# Mutating a nanobody against a DUF192 domain protein

The target is a DUF192 domain-containing protein from Betaproteobacteria: MTSKANTIIHDSTGQALVTKLRHADSYFTRLRGLIGSPPLALQEGILISPCKQVHTHFMKYSIDVVFLDKHLTVINKIEAMPPWRVSSYVAVARYVLELPAYTAQDLEPADQLRLETR

The starting nanobody, numbered sequentially rather than by an antibody scheme: EVQLVESGGGLVQPGGSLRLSCAASDYTFSTYAMGWYRQAPGKGREFVAAIRVSGSTYYADSVKGRFTISRDNSKNTVYLQMNSLRAEDTAVYYCAALDEDTGAVPYWGQGTQVTVSS

This is the structural model for those sequences.
């Protein structure tokens, strides 16, 4: 079994956005998820695949939501998405990265992210 | 592949009642929370009601006490009983499948029109 990547790097700055990455994909058993869980800590994130749209119903805290294409290029973001919302449908997205609120402040559309294993 | 098909919309007088149904084609229906949303002309889509896998229910303030969401997992169907209808309830009503773990919204119905008019 190969280890999954646990780190996401913002290419243009070299900064690690996430060092404790959780993967939520259709192939594996789902994570417990954000709903009913403590807020994501700094350095944590959830990468959902495939995903083009998210909701925050049943949540008690805001999160940052980043839509990514198949190359992990930033399409757009929602900063501090409050509970009880549903995002727009982003047709070209293949991934959504969920982060602690205000963690995606420096991300802009067309920015490149990469996955690493550490 | 999951299809969600709403039915039960129509024209009704103020104070009247309608029951909406949303039938899912996927055997995994019971693993999703289900939600009802509505969109009036010229407005954004708004949350109406949700029911979790556990059976816990949630309502927008504007419909509490008048609308009741329920689900029948043996029929892969979620319902919205709408009582004491008002003109402001006029909208296209949509059902959605809501992933409780990740926040993904993988599926929407195509909508059913509800018109409350004298």
């Amino acid at each position: 079994m190969t280890s999954k990547a646990n780190t996401i790097i913002h290419d243009s700055t070299g900064q690690a956005l996430v060092t404790k990455l959780r993967h939520a994909d259709s192939y594996f058993t789902r994570l417990r998820g954000l709903i009913g869980s403590p807020p994501l800590a700094l350095q944590e994130g959830i990468l959902i695949s495939p995903c083009k749209q998210v909701h925050t119903h049943f949540m008690k805290y805001s999160i940052d939501v980043v839509f990514l294409d198949k190359h992990l290029t930033v399409i757009n973001k929602i900063e501090a998405m409050p509970p009880w919302r549903v995002s727009s449908y982003v047709a070209v997205a293949r991934y959504v990265l969920e982060l602690p609120a205000y963690t995606a402040q420096d991300l802009e559309p067309a920015d490149q992210l990469r996955l690493e294993t550490r | 592949e999951v299809q969600l098909v709403e039915s039960g919309g129509g024209l009704v007088q103020p104070g009247g009642s309608l029951r909406l149904s949303c039938a899912a084609s996927d055997y995994t229906f019971s693993t999703y929370a289900m939600g009802w949303y509505r969109q009036a002309p010229g407005k954004g889509r708004e949350f109406v009601a949700a029911i979790r896998v556990s059976g816990s229910t949630y309502y927008a303030d504007s419909v509490k006490g008048r609308f009741t969401i329920s689900r029948d997992n043996s029929k892969n169907t979620v319902y919205l009983q709408m009582n004491s209808l008002r003109a402001e309830d006029t909208a296209v009503y949509y059902c959605a499948a809501l992933d409780e773990d990740t926040g993904a919204v993988p599926y929407w119905g195509q909508g059913t029109q509800v018109t409350v008019s004298s």

The site combines target loop residues Gln53 to Phe58 and Trp84 with helical Arg30 and strand residue Ile48. The nanobody's CDR3 makes backbone hydrogen bonds to Gln53 and His55, CDR1 and CDR2 surround Phe58, and the framework meets Gln53, His57 and Trp84. All structures and outcomes here are computed, and none has been tested experimentally.

Each design is compared with the parent sequence, the best one so far. Mutated residues always belong to the nanobody.

## Pro106 to Val

Pro106 to Val is predicted to destabilize the complex severely, leaving no reliable pose. This CDR3 proline has no steady target contact, so contacts do not explain the loss. Its ring may help shape the loop.

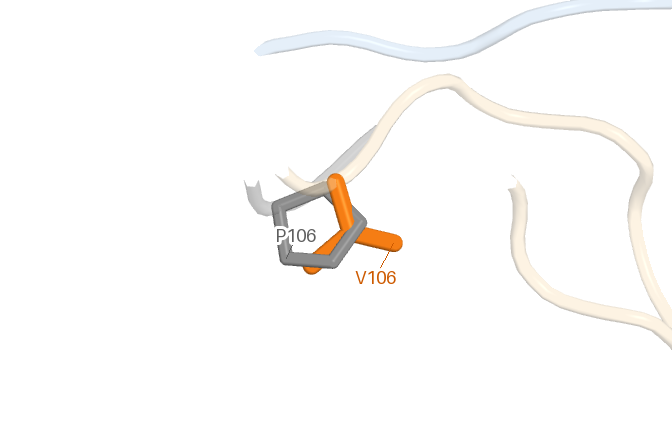
Pro106 to Val laid onto the parent's pose, with the old side chain gray, the new one orange and no target residue (blue in other close-ups) near enough to draw. These views use one predicted model apiece and draw its polar contacts as dashes; the discussion ignores those that don't recur across predictions.

## Leu98 to Pro

With Leu98 to Pro, computed binding drops sharply. Leu98 in CDR3 rests against target His55, whereas the mutant cannot be placed confidently. Proline probably both sacrifices that packing and distorts the neighboring backbone.

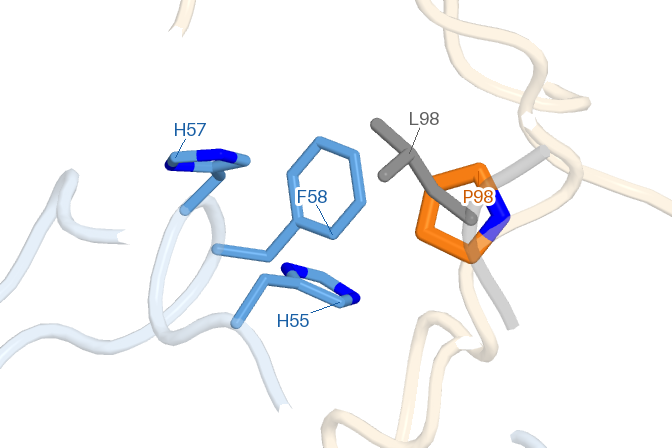
Leu98 to Pro, with target His55, His57 and Phe58.

## Asp99 to Ser and Gly103 to Thr

Together, Asp99 to Ser and Gly103 to Thr underperform in silico. Asp99 forms a salt bridge with target Arg30 and a backbone hydrogen bond to His55; serine keeps neither. Thr103 retains glycine's backbone bond to His55 and adds packing and a hydrogen bond to target Glu98, but the pose shifts and nanobody Thr102 leaves Ile48. Either CDR3 mutation could be responsible.

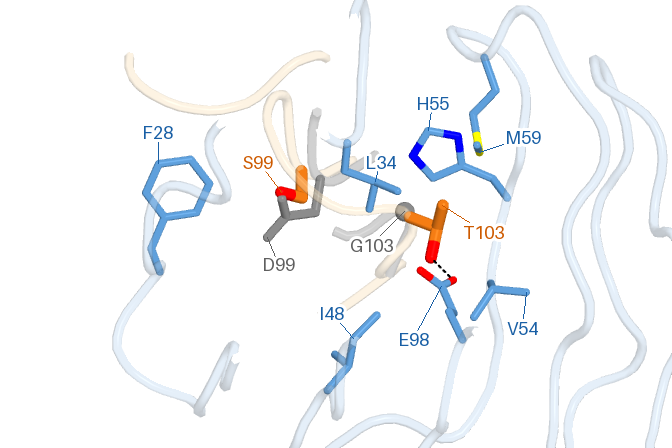
Asp99 to Ser and Gly103 to Thr, with target residues including Val54, His55, Met59 and Glu98.

## Gly103 to Asp

The modelled interface deteriorates badly with Gly103 to Asp. The parent's backbone pairing with target His55 gives way to an uncertain pose. There may be little room for a side chain here, and an acid could also repel target Glu98.

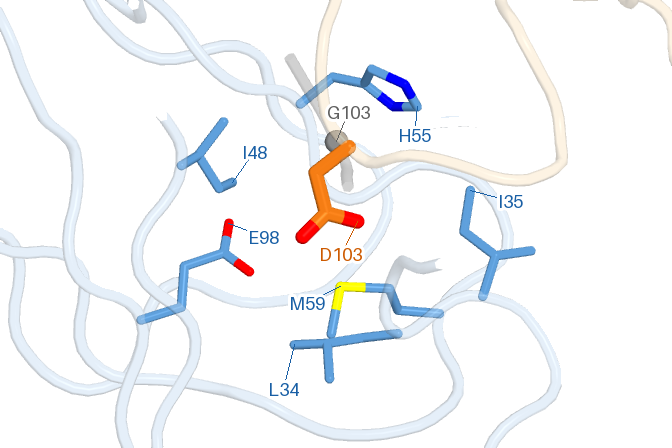
Gly103 to Asp, with target residues including Ile48, His55 and Glu98.

## Ala33 to Thr

Ala33 to Thr lowers computed binding. Both residues pack against target Phe58 from CDR1, so the contacts offer no explanation. A branched, polar side chain may fit the ring less comfortably.

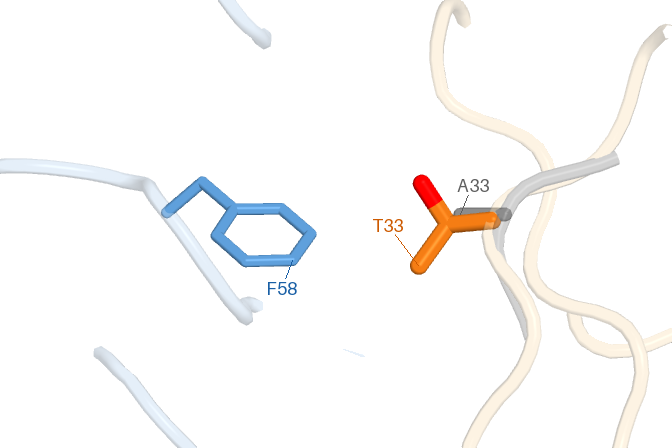
Ala33 to Thr beside target Phe58.

## Ala33 to Gly

Ala33 to Gly underperforms heavily in silico and yields no dependable pose. Glycine removes the methyl group that touches target Phe58 and loosens the backbone. Together with the threonine result, this suggests that alanine is about the size this spot accepts.

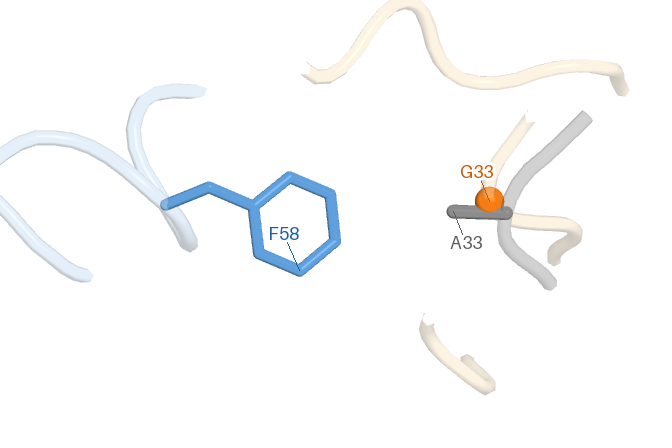
Ala33 to Gly beside target Phe58.

## Glu100 to Tyr

Glu100 to Tyr is predicted to destabilize the complex greatly. The CDR3 glutamate only grazes target Ile35, yet the mutant has no credible placement. So slight a contact does not account for the result.

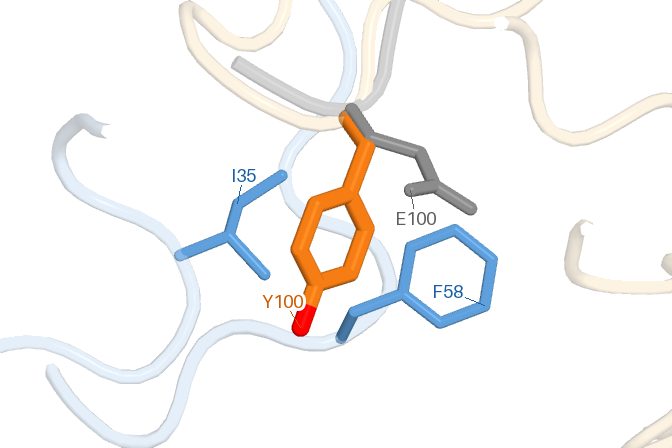
Glu100 to Tyr, with target Ile35 and Phe58.

## Ala50 to Phe and Arg52 to Leu

Computed binding falls steeply when Ala50 to Phe is combined with Arg52 to Leu. Both original CDR2 residues lie against target Phe58, and the double mutant finds no convincing pose. Crowding by the added ring is plausible, but the two effects cannot be separated.

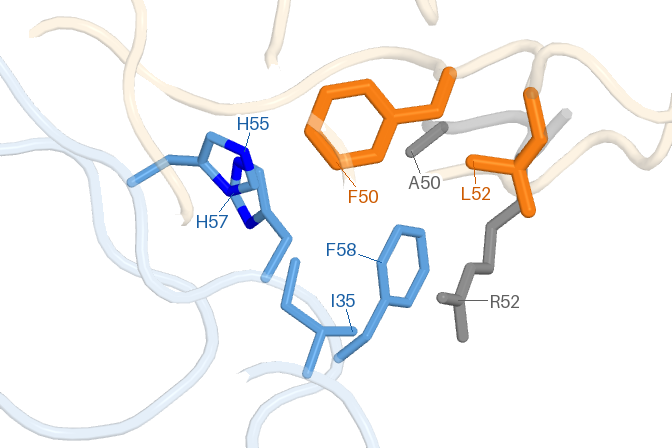
Ala50 to Phe and Arg52 to Leu, with target Ile35, His55, His57 and Phe58.

## Asp101 to Tyr

With Asp101 to Tyr, the modelled interface improves. The CDR3 aspartate merely brushes the target from Arg30 to Ile35. Tyrosine hydrogen bonds to Arg22 and packs against Thr29, Gly33 and Ser37, so a larger, uncharged residue seems to fill this surface better.

Elsewhere, nanobody Thr28 gains contact with target Tyr27, Thr31 bonds to target Arg30, and Val53 meets target Leu34. This design becomes the parent sequence.

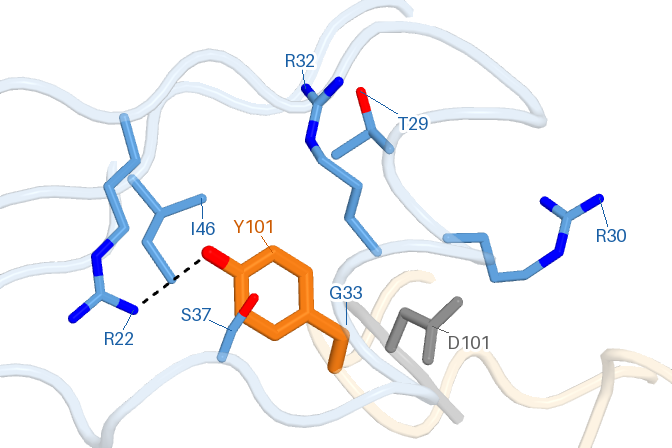
Asp101 to Tyr, with target residues including Arg22, Thr29, Gly33 and Ser37.

## Tyr58 to Trp and Ala104 to Leu

The pairing of Tyr58 to Trp with Ala104 to Leu reduces computed binding. In CDR2, tryptophan keeps tyrosine's partners, target Phe58 and Trp84. In CDR3, leucine packs against target Arg30, Ile48 and Cys51, where alanine makes only light contact. However, CDR1 loses its packing on Tyr27 and its hydrogen bonds to Arg30. Added bulk at either position may cost more nearby than it gains locally.

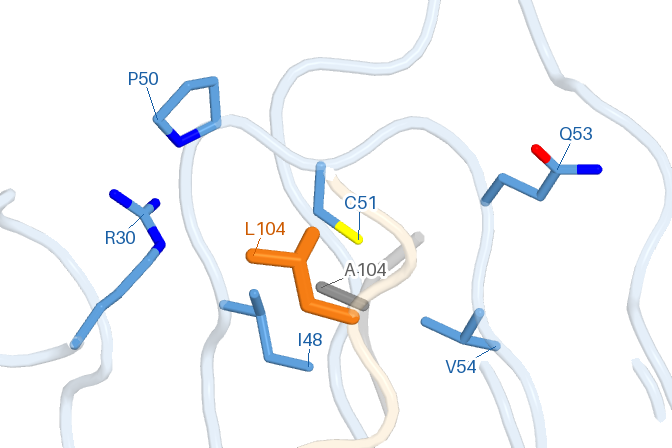
Ala104 to Leu, with target residues including Arg30, Ile48 and Cys51.

## Arg52 to Pro

Arg52 to Pro underperforms in silico. Proline still touches target Phe58, but nanobody Tyr101 loses its packing against Gly33. Perhaps the arginine helps hold the neighboring loops in place.

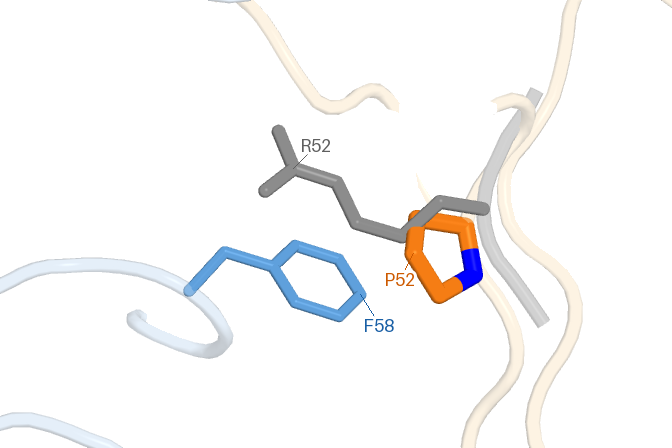
Arg52 to Pro beside target Phe58.

## Val105 to Ile

Val105 to Ile is predicted to stabilize the complex. This CDR3 position keeps its backbone bond to target Gln53 and its packing against Gln53, Val54 and His55, and now also reaches Val86. The extra carbon probably fills spare hydrophobic space while preserving valine's branched shape. Although framework Phe47 loses contact with target His57, Ile105 joins the parent sequence.

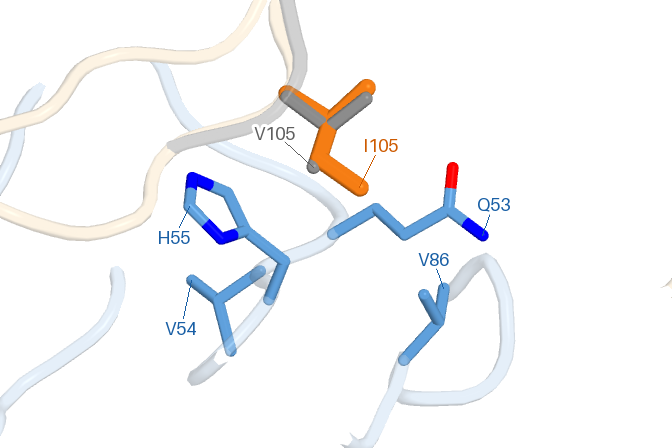
Val105 to Ile, with target Gln53, Val54, His55 and Val86.

## Thr31 to Ser and Asp99 to Glu

Computed binding goes up with Thr31 to Ser and Asp99 to Glu. In the parent, CDR1's Thr31 packs against target Tyr27 and Leu31 and bonds to Arg30; serine instead hydrogen bonds to Tyr27. Meanwhile Asp99 packs on Arg30 and bonds to His55 through the backbone. The longer glutamate keeps both contacts, forms a salt bridge with Arg30 and reaches Leu31.

Nanobody Tyr32 lets go of Arg30, Thr102 packs against it, and Phe47 regains His57. Neither mutation can be credited alone, and both are carried forward.

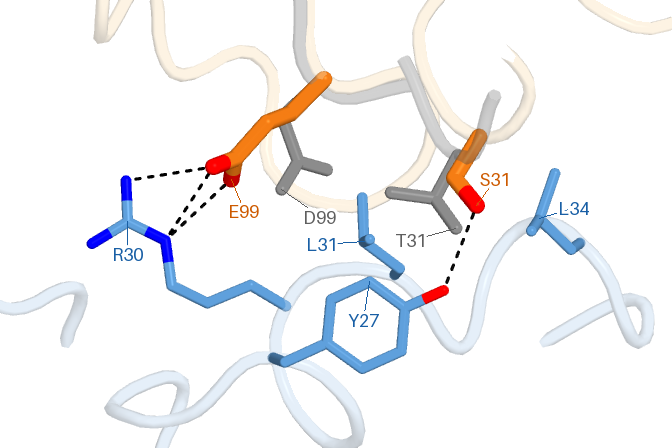
Thr31 to Ser and Asp99 to Glu, with target Tyr27, Arg30, Leu31 and Leu34.

## Tyr101 to Ile

Tyr101 to Ile leaves computed binding about level. Isoleucine gives up the hydrogen bond to target Arg22 and contact with Ile46, keeps Gly33 and adds Leu31. Uncharged bulk therefore seems to matter more than that particular bond. The parent sequence keeps tyrosine.

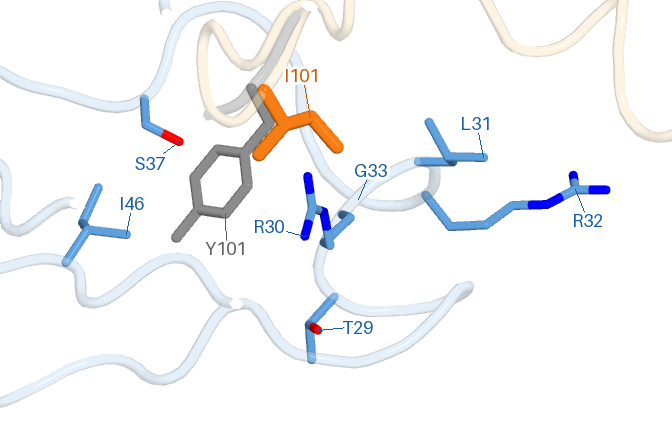
Tyr101 to Ile, with target residues including Arg22, Leu31, Gly33 and Ile46.

## Ala50 to Lys

Ala50 to Lys makes the modelled interface deteriorate sharply. Alanine now only skims target Phe58, while lysine packs against His57, Phe58 and Trp84 and bonds to the His57 backbone. Yet nanobody Tyr58 loses contact with Phe58. As with the earlier design containing Phe50, a large residue may crowd this aromatic cluster.

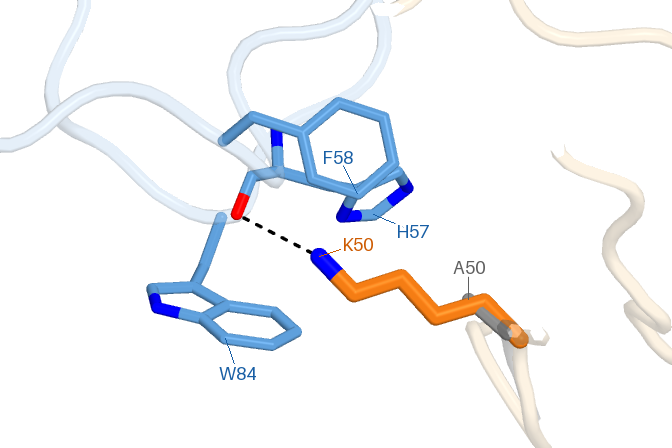
Ala50 to Lys, with target His57, Phe58 and Trp84.

## Glu99 to Lys

Glu99 to Lys underperforms by a wide margin in silico. The backbone bond to target His55 survives, but the Arg30 salt bridge and packing against Arg30 and Leu31 disappear. Nanobody Thr28 also leaves Tyr27. Placing a positive charge near arginine is the likely cause.

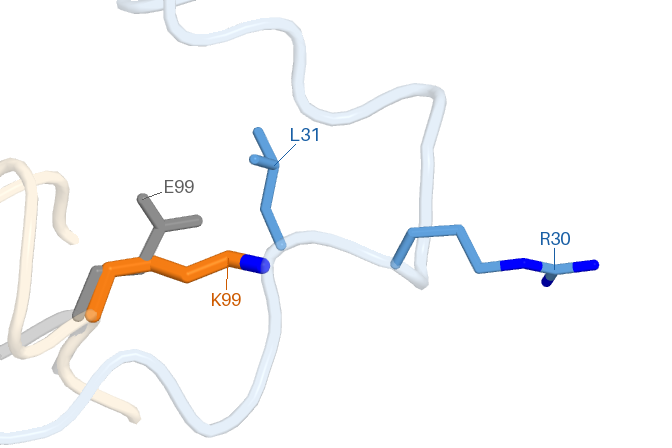
Glu99 to Lys, with target Arg30 and Leu31.

## What the target wants from a binder

The best design carries Thr31 to Ser, Asp99 to Glu, Asp101 to Tyr and Val105 to Ile. It far outperforms the starting nanobody in silico and has a confidently predicted interface.

Its sequence is: EVQLVESGGGLVQPGGSLRLSCAASDYTFSSYAMGWYRQAPGKGREFVAAIRVSGSTYYADSVKGRFTISRDNSKNTVYLQMNSLRAEDTAVYYCAALEEYTGAIPYWGQGTQVTVSS

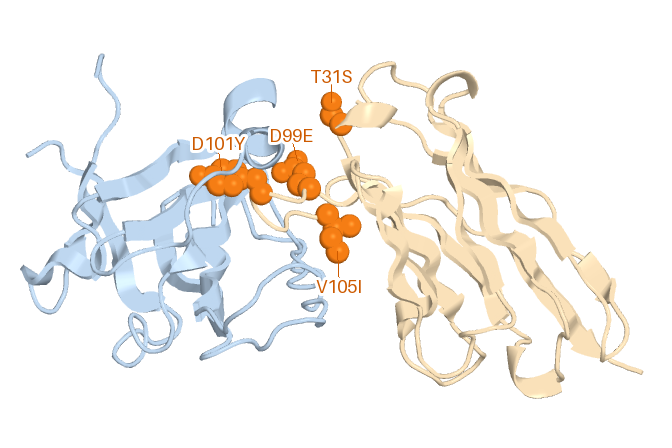
The final complex, with the target pale blue, the nanobody pale orange and the mutated side chains as orange spheres.

The predictions favor a CDR3 that pairs its backbone with target His55 and Gln53 through Gly103 and Ile105, with Leu98 alongside and Pro106 retained. They favor an acid at position 99 facing target Arg30, a sizeable uncharged residue at 101 against Gly33, and isoleucine at 105 reaching Val86.

Around target Phe58, the modelled preference is for small alanines at 33 and 50, with Arg52 and Tyr58 retained. Framework Tyr37, Phe47 and Trp108 also contact the target, although no mutation tests them.

The predictions disfavor a positive charge at 99, an acid at 103, proline at 52 or 98, tyrosine at 100 and bulk at 50. Extra contacts appear to help most when the existing backbone bonds and aromatic packing stay largely intact.